The target is a TusA family sulfurtransferase from Pseudomonadota.

Target sequence, whose residues carry no prefix: MATGRYDRSIAMKQQFTTWWDWLLSKDVISISRELHCVELPDGEVVRVTHTVDCMDTACPRPQMAVMNMMESMEKGDVLELITDNPSAIETVPALVLVLYSEHLATIHTDDGWSIYIRKGE

Starting antibody Fv, with heavy (H:) and light (L:) chains each numbered sequentially: VH: DVQLKQSGPGLVQPSQSLSITCTVSGFSLTSDGVHWVRQSPGKGLEWLGVIFSDGDTNYNAAFISRLTISKDNSKSQVFFKMNSLQANDTGIYYCGRDDDSGLIDYWGQGTSVTVSS VL: DIQMTQTTSSLSASLGDRVTISCRASQDINAYLNWYQQKPDGTVKLLIYYTVLLHSGVPSRFSGSGSGTDYSLTISNLEQEDIATYFCQQSRYSPLTFGGGTKLEIK

Folding the sequences together gives this model.
């Protein structure tokens, strides 16, 4: 019955209390916990603990990915944000300050940018 | 350039249904979602619900029993239908683009709705 | 549901002034705080998203700040076109919820 399915579908969606959870339930966002090291432009080598792929439409807004990933990270963890959205270049560094965290570097790549963020408090 | 154009103002009698069409341009309904928000003198701005790019919907629990949001992707139209209107449903109804996170970055012009006998 | 409170419902200021509008959430919304401008004709525009980020085309005299439950919008060098009602909105949780609005008038 359309009405019954409608009500049940709405109730199931409301189990997800955040908009990020909706995106995760649709497998829209690619997240990796595979550890790897990256040498930043200043010569510092960092161990990346979290990678989120926001190329094309993988996550519609990279700022949202930063905010949500940072919520689940521990102090000292490093996020690698991969994006082709040029708005992230200026906005992500400003945003991480509000999140009491540190923008480590932005590296221009062939297809976009990789932005590195260390979780603070 | 992103635009959302709504159907004109409506006078609705109590217990009747309200239908509003939001016609969008500058983006695809297969890429972005559309929210509905109303503004009333008694309750200010209230979020009513959203239809996402994939067609899934999420409704404010206060309206779930009488609200349906649907769309036609090929016509770039989103349809809002609310049943059983009463006087306190009087207000201005807006559609707006969901740029992925409950962030309504572009708003329609609003549809003024009056519920009176 | 997250209650959003703007305790100042209206304020009056002079051209060129700096004004600050406050917004409080009933629980931590972790900077998922957006600001909208509603003009007297009903036109609504996004000004600031995620507490500090200016939406495309918004003048730099608008700025946002805050964290946790306490947030604010600041307008510097107030201009005639800034006559509007300003709403905060949290976008961390469903349902989306708005503050009651702060109407700004220029004397």
């Amino acid at each position: 019955m359309a009405t019954g399915r409608y009500d049940r579908s709405i109730a199931m969606k409301q189990q997800f209390t955040t908009w990020w959870d909706w995106l995760l339930s649709k497998d829209v966002i690619s997240i990796s916990r595979e550890l790897h090291c990256v040498e930043l432009p200043d010569g510092e080598v960092v161990r990346v603990t979290h990678t989120v792929d926001c190329m094309d439409t993988a996550c519609p807004r990279p700022q949202m990915a930063v905010m949500n990933m940072m919520e689940s990270m521990e102090k000292g963890d490093v996020l690698e944000l991969i994006t082709d959205n040029p708005s992230a270049i200026e906005t992500v560094p400003a945003l991480v300050l509000v999140l009491y965290s540190e923008h480590l570097a932005t590296i221009h790549t062939d297809d976009g940018w990789s932005i590195y963020i260390r979780k603070g408090e | 350039d992103v635009q959302l154009k709504q159907s004109g103002p409506g006078l609705v009698q109590p217990s009747q249904s309200l239908s509003i069409t939001c016609t969008v341009s500058g983006f695809s309904l297969t890429s972005d979602g559309v929210h509905w928000v109303r503004q009333s003198p008694g309750k200010g701005l209230e979020w009513l619900g959203v239809i996402f790019s994939d067609g899934d919907t999420n409704y404010n629990a206060a309206f779930i029993s009488r609200l349906t949001i649907s769309k036609d992707n090929s016509k770039s139209q989103v349809f809002f239908k609310m049943n059983s209107l009463q006087a306190n449903d009087t207000g201005i109804y807006y559609c707006g683009r969901d740029d992925d996170s409950g962030l309504i970055d572009y708003w329609g012009q609003g549809t003024s709705v009056t519920v009176s006998s | 549901d997250i209650q959003m409170t703007q305790t100042t419902s209206s304020l009056s200021a002079s051209l060129g002034d700096r004004v600050t509008i406050s917004c409080r959430a009933s629980q931590d919304i972790n900077a998922y705080l957006n600001w909208y401008q509603q003009k007297p004709d009903g036109t609504v525009k996004l000004l600031i998203y995620y507490t500090v980020l200016l939406h495309s085309g918004v003048p730099s005299r608008f700025s946002g700040s805050g964290s946790g439950t306490d947030y604010s919008l600041t307008i510097s060098n107030l201009e005639q076109e800034d006559i509007a009602t300003y709403f905060c909105q949290q976008s961390r949780y469903s349902p989306l919820t708005f503050g009651g609005g702060t109407k700004l008038e220029i004397k």

Every structure and every effect on binding described here is computed, not measured.

Mutant 1 combines H:G102R, L:Y50S and L:L96Q. In the starting design, H:G102 grazes W19, L:L96 rests against the same tryptophan, and L:Y50 lies across Q63, M64 and M67 on a target helix. The mutant ranks worse, so the starting design remains the running best. No reliable model of the complex emerges. Replacing two large, mostly nonpolar side chains with polar ones could cost packing, and arginine may crowd W19, but these effects cannot be separated.

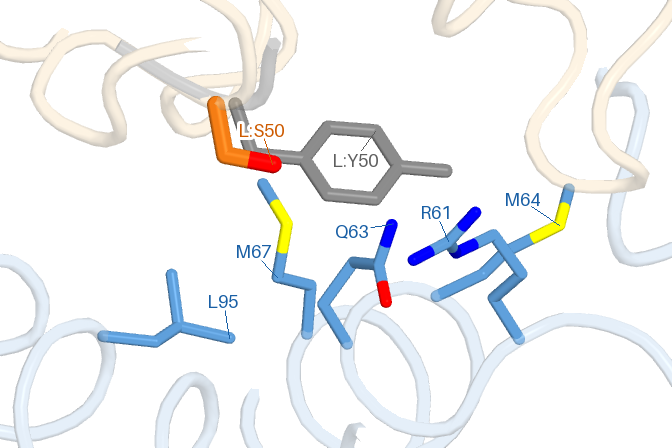
L:Y50S, with the old side chain gray, the new one orange, and target residues including Q63, M64 and M67 blue. Each close-up shows one of several predicted models, with close polar atoms joined by dashes; only those that persist from model to model count as bonds in the text.

Mutant 2 carries H:Y59P, L:N30F and L:Y93P. H:Y59 only brushes Y6, L:N30 hydrogen-bonds to E71, and L:Y93 leans on T17 and T18. Predicted binding is improved, and all three edits enter the running best. L:F30 now lies against E71, while both prolines make only glancing contacts. Elsewhere, H:F52 reaches F16, H:N58 hydrogen-bonds to the F16 backbone and H:D98 to W19, although H:L103 loosens from R61. The prolines may act indirectly, restricting their loops to shapes that suit this stretch of the target.

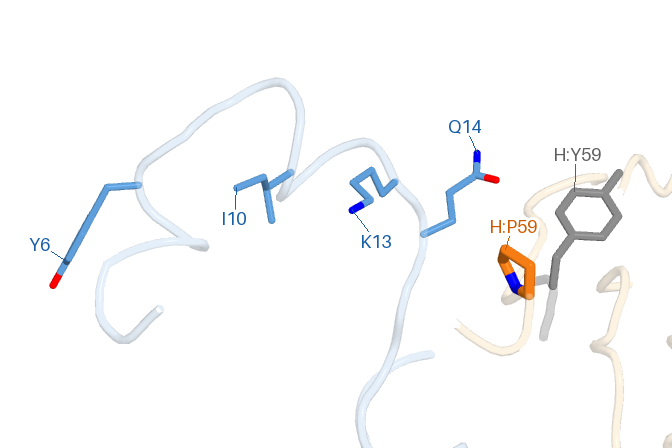
H:Y59P, with target residues Y6, I10, K13 and Q14.

Mutant 3 pairs H:N58M with L:F30K, replacing the asparagine bonded to the F16 backbone and the ring beside E71. Predicted binding is essentially unchanged, and neither edit is kept. H:M58 gives up the hydrogen bond but meets W19, while L:K30 touches E71 without forming a salt bridge. New contacts at C59 and P60 may offset the losses around F16.

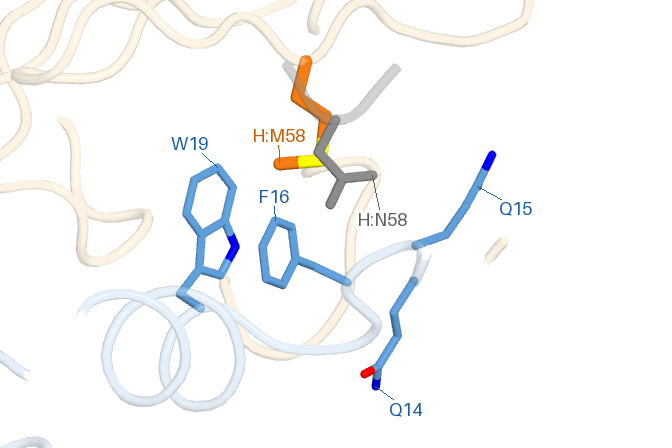
H:N58M, with target residues Q15, F16 and W19.

Mutant 4 introduces H:D99Y and L:Y32V. H:D99 forms a salt bridge with R61, and L:Y32 contacts M67 and hydrogen-bonds to N68. The mutant ranks about level with the running best, which stays in place. H:Y99 spreads over A58, P60 and R61, whereas the short L:V32 hardly reaches M67. Broader aromatic packing plausibly compensates for the lost polar interactions.

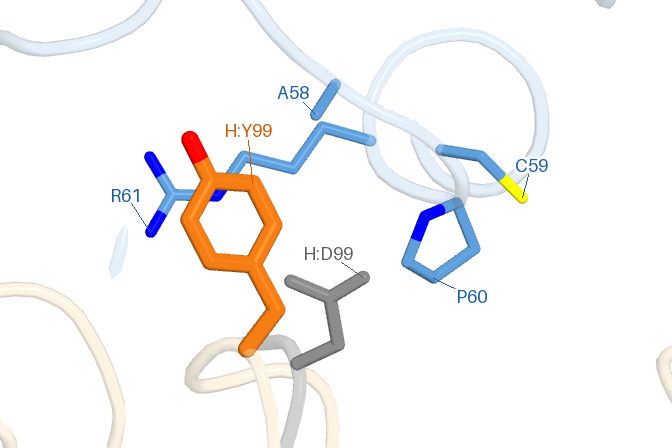
H:D99Y, with target residues A58 to R61.

Mutant 5 consists of H:T57S, L:Y50F and L:R92Y. H:T57 skims K13 and Q15, L:Y50 covers Q63, M64, M67 and L95, and L:R92 pairs with the charge of E71. This design is predicted to bind far more weakly and is set aside. It cannot be placed on the target with confidence. Loss of the E71 salt bridge is one possible cause, and loss of the L:Y50 hydroxyl is another.

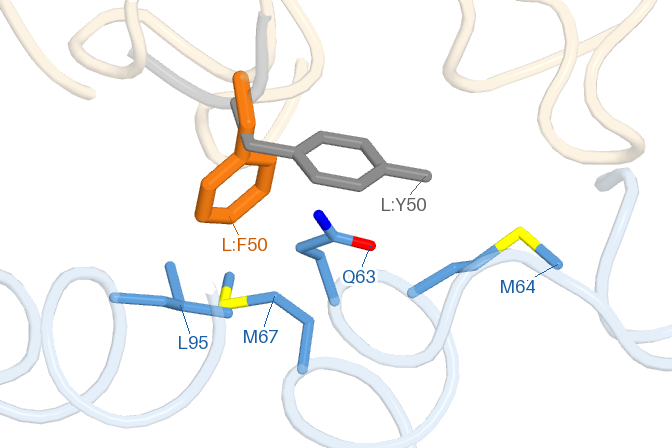
L:Y50F, with target residues Q63, M64, M67 and L95.

In mutant 6, H:H35Y alters a neighbor of W19, and L:Y50L replaces the ring covering Q63, M64, M67 and L95. Predicted affinity is lower, and both edits are dropped. H:Y35 still meets W19, and L:L50 keeps its contacts except that with L95. However, H:N58 and L:S94 lose their hydrogen bonds to the F16 backbone, suggesting that the disturbance spreads beyond the edited sites.

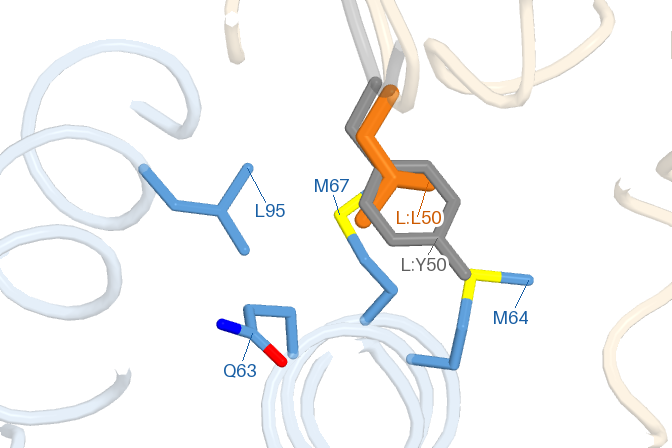
L:Y50L, with target residues Q63, M64, M67 and L95.

Mutant 7 joins L:Y32K to L:V52I. The tyrosine engages M67 and N68, and the valine touches V98. The mutant is predicted to bind more tightly and becomes the running best. L:K32 retains the M67 contact and a hydrogen bond to N68 while adding a salt bridge to E71. Lysine seems to suit this site because its hydrocarbon stem can lie against methionine as its charged tip reaches glutamate. L:I52, one carbon larger than valine, spans the hydrophobic patch of A94, L95 and V98. Either edit, or both, could account for the gain.

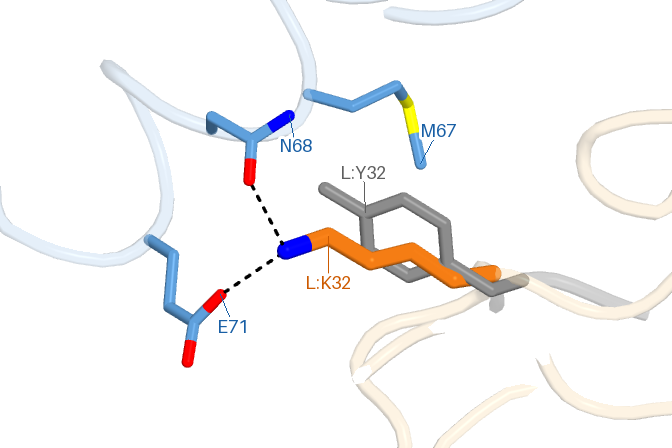
L:Y32K, with target residues M67, N68 and E71.

Mutant 8 contains H:I51L and L:R92A. H:I51 has no consistent contact with the target, while L:R92 forms a salt bridge with E71. Predicted binding is reduced, so the running best stands. H:L51 also stays clear of the target, and L:A92 merely brushes T17 and T18. The missing salt bridge is the likeliest explanation, which would mean that E71 benefits from arginine even with L:K32 nearby.

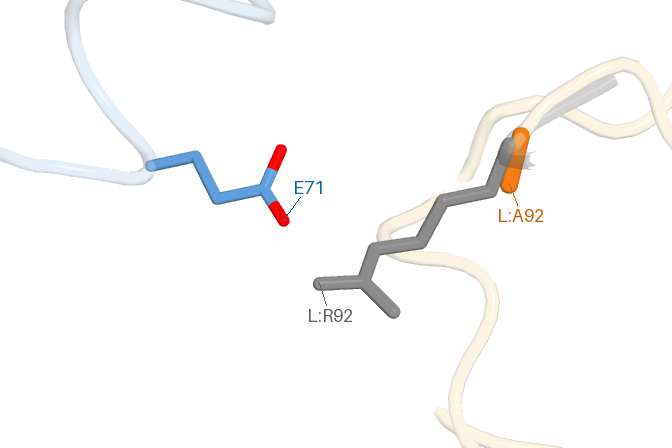
L:R92A, with target residue E71.

Mutant 9 brings together H:P59F, L:K32I and L:Y50W. H:P59 grazes M12 and Q14, L:K32 engages M67, N68 and E71, and L:Y50 sits on Q63, M64 and M67. It ranks worse and is not retained. The binder shifts on the target, and H:F59 finds no lasting partner. L:I32 keeps M67 but cannot make lysine's polar bonds, while L:W50 loses M67. A poorer fit along this helix probably contributes.

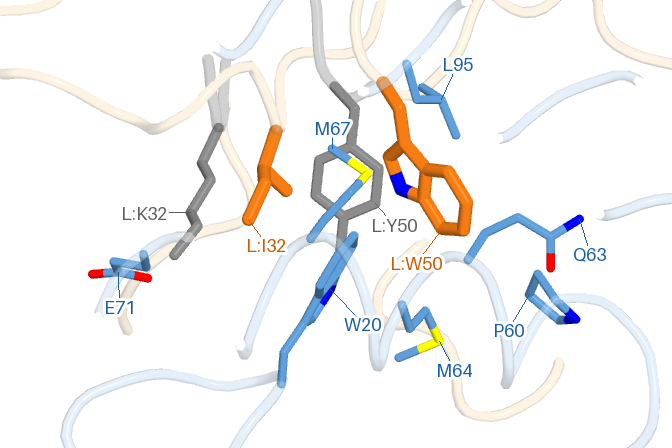
L:Y50W and L:K32I, with target residues including Q63, M64, M67 and E71.

Mutant 10 makes the edits H:P59R and L:S94Y. The proline lies at the edge of M12 and Q14, and the serine shares a backbone-to-backbone hydrogen bond with T17. Predicted affinity is higher, and both edits are carried forward. L:Y94 preserves that bond and lays its ring against T18 and W19, while the H:R59 backbone hydrogen-bonds to Q15. The binder repositions: H:H35, H:W47 and H:V50 leave W19, and H:D54, H:D56 and H:N58 gain contacts with W22, F16 and Q15, respectively. The benefit may come from this rearrangement as a whole.

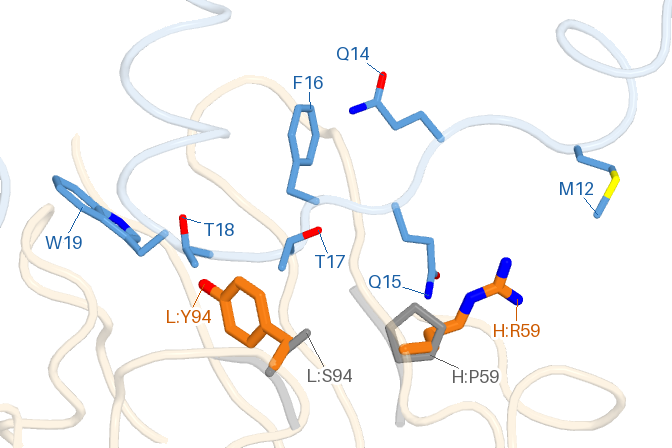
L:S94Y and H:P59R, with target residues including Q15, T17, T18 and W19.

Mutant 11 combines H:G102R, at the glycine bordering W19, with H:D105N, at an aspartate salt-bridged to R61. It is predicted to bind much worse and is discarded. H:R102 reaches W19, but the neutral H:N105 disengages from the target. The binder moves, and although H:D32 picks up a salt bridge to R61, CDR-H2 loses contacts with F16 and W22. Both the added bulk and the altered charges may be responsible.

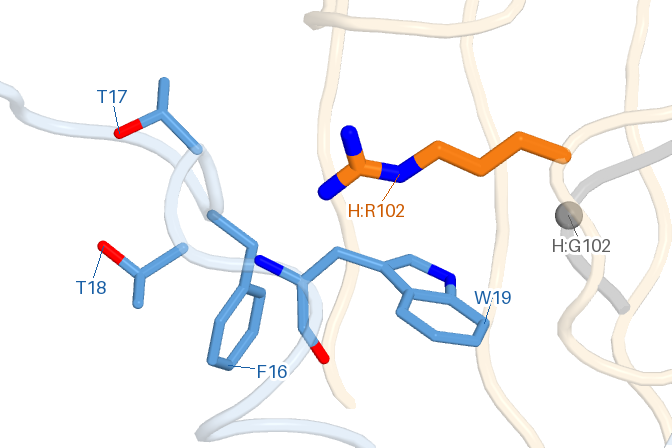
H:G102R, with target residues F16 to W19.

Mutant 12 carries H:T57I, H:S101Y and H:L103I. H:S101 nestles against R61 and M64, while H:T57 and H:L103 lightly touch Q15 and R61, respectively. Predicted binding is sharply reduced, and no edit is kept. H:Y101 contacts W19, L23, P60 and M64, but neither isoleucine holds the target. The binder shifts, separating H:D54 from W22 and H:D56 from F16. The large ring may win local contacts at the expense of the wider fit.

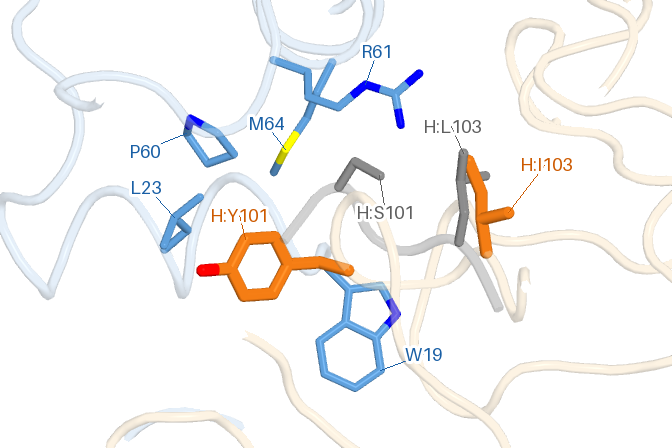
H:S101Y and H:L103I, with target residues W19, L23, P60, R61 and M64.

Mutant 13 introduces H:S53L, H:D56N and H:D100S. H:S53 skims W22, H:D56 rests on F16, and H:D100 adjoins P60. The mutant ranks far worse, leaving the running best unchanged. H:L53 presses against W22 and H:S100 meets W19, but H:N56 has no stable contact. H:D54 also loses W22, and H:N58 its packing with F16. Leucine may displace its neighbor from W22, though removing two negative charges could matter too.

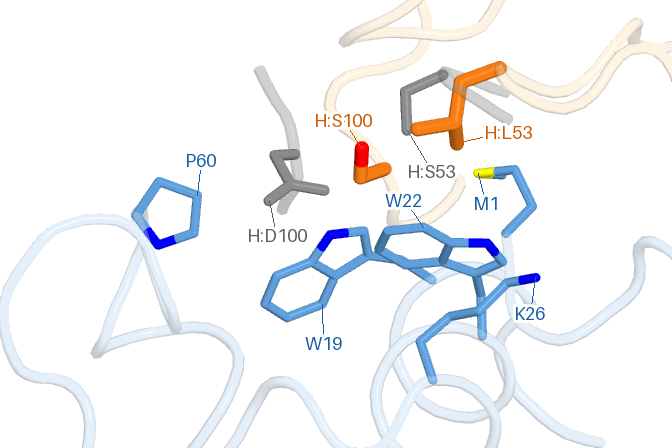
H:D100S and H:S53L, with target residues including W19, W22 and P60.

Mutant 14 pairs H:D99G with H:L103A. Both original residues face R61, the aspartate forming a salt bridge and the leucine a marginal contact. Predicted affinity is far lower, and the edits are dropped. The modelled complex is too uncertain to supply new contacts. Because H:D99Y was tolerated in mutant 4, lost charge may not be the whole explanation. Glycine also removes side-chain packing and could make CDR-H3 too flexible.

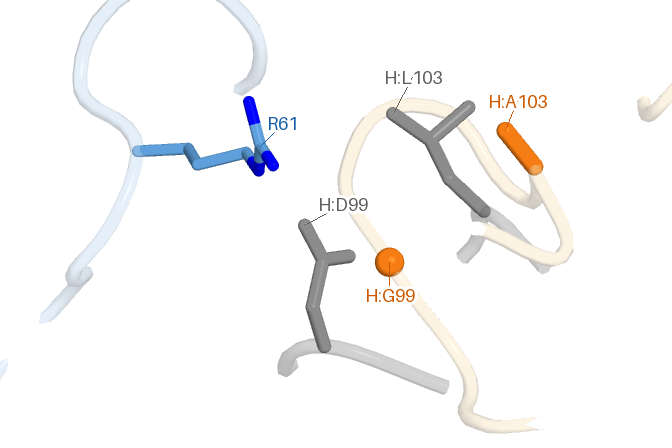
H:D99G and H:L103A, overlaid on the running best's pose, with target residue R61.

Mutant 15 consists of H:F52P, H:S101V and L:L53F. H:F52 contacts W22, H:S101 contacts R61 and M64, and L:L53 lies among Q63, T91 and L95. This design is predicted to bind more weakly and is set aside. Each new residue keeps those partners, and H:V101 adds P60, while L:I52 loses L95. The contacts change too little to explain the result clearly.

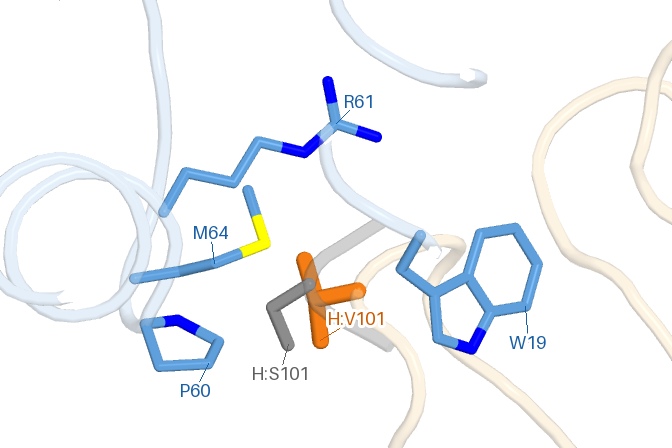
H:S101V, with target residues W19, P60, R61 and M64.

Mutant 16 contains H:R59Y and H:S101F. The arginine's backbone bonds to Q15, and the serine sits against R61 and M64. It ranks worse, and neither edit is adopted. H:Y59 preserves the backbone bond, while H:F101 leaves R61 and contacts W19, W22, L23 and M64. These added contacts do not explain a loss, but mutants 12 and 15 also enlarged H:S101, so the site may favor a small polar residue.

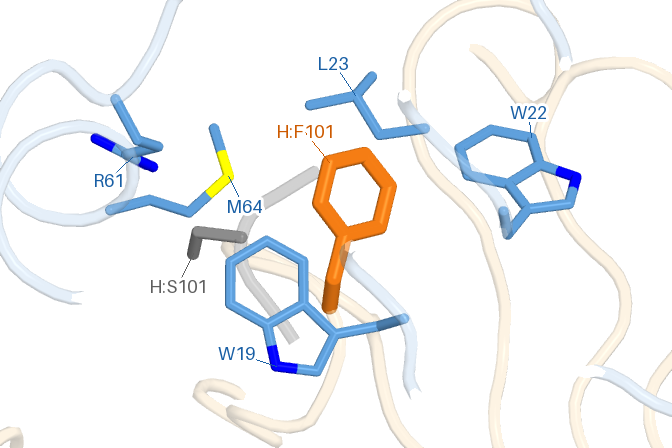
H:S101F, with target residues W19, W22, L23, R61 and M64.

The best design overall is mutant 10, which ranks far better than the start and has a confidently predicted interface. Relative to the start, it carries H:Y59R, L:N30F, L:Y32K, L:V52I, L:Y93P and L:S94Y.

Final sequence: VH: DVQLKQSGPGLVQPSQSLSITCTVSGFSLTSDGVHWVRQSPGKGLEWLGVIFSDGDTNRNAAFISRLTISKDNSKSQVFFKMNSLQANDTGIYYCGRDDDSGLIDYWGQGTSVTVSS VL: DIQMTQTTSSLSASLGDRVTISCRASQDIFAKLNWYQQKPDGTVKLLIYYTILLHSGVPSRFSGSGSGTDYSLTISNLEQEDIATYFCQQSRPYPLTFGGGTKLEIK

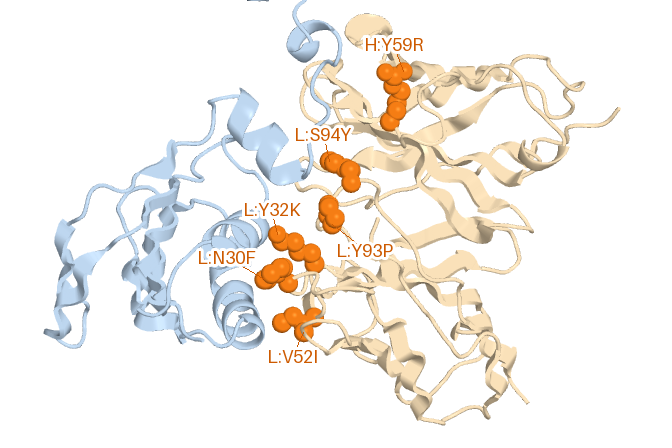
The final complex, with the target pale blue, the binder pale orange, and side chains that differ from the start as orange spheres.

The predictions favor a light chain that meets the Q63 to E71 helix with both charge and packing. L:K32 and L:R92 supply positive side chains to E71, L:F30 lies alongside it, and L:Y50 covers Q63, M64 and M67. The aliphatic L:I52 and L:L53 suit the neighboring helix around L95. At R61, the favored arrangement is the acidic pair H:D99 and H:D105 with a small H:S101. Along Q15 to W22, it is an aromatic L:Y94 against W19, backbone hydrogen bonds to Q15 and T17, and a CDR-H2 that holds W22 through H:F52 and H:D54, and F16 through H:D56 and H:N58.

The predictions disfavor designs that replace L:Y50 or L:R92, enlarge H:S101, put arginine at H:G102 or glycine at H:D99, or gain local contacts while pulling CDR-H2 away from both F16 and W22. Because every mutant combines edits, each preference for a single position remains an inference.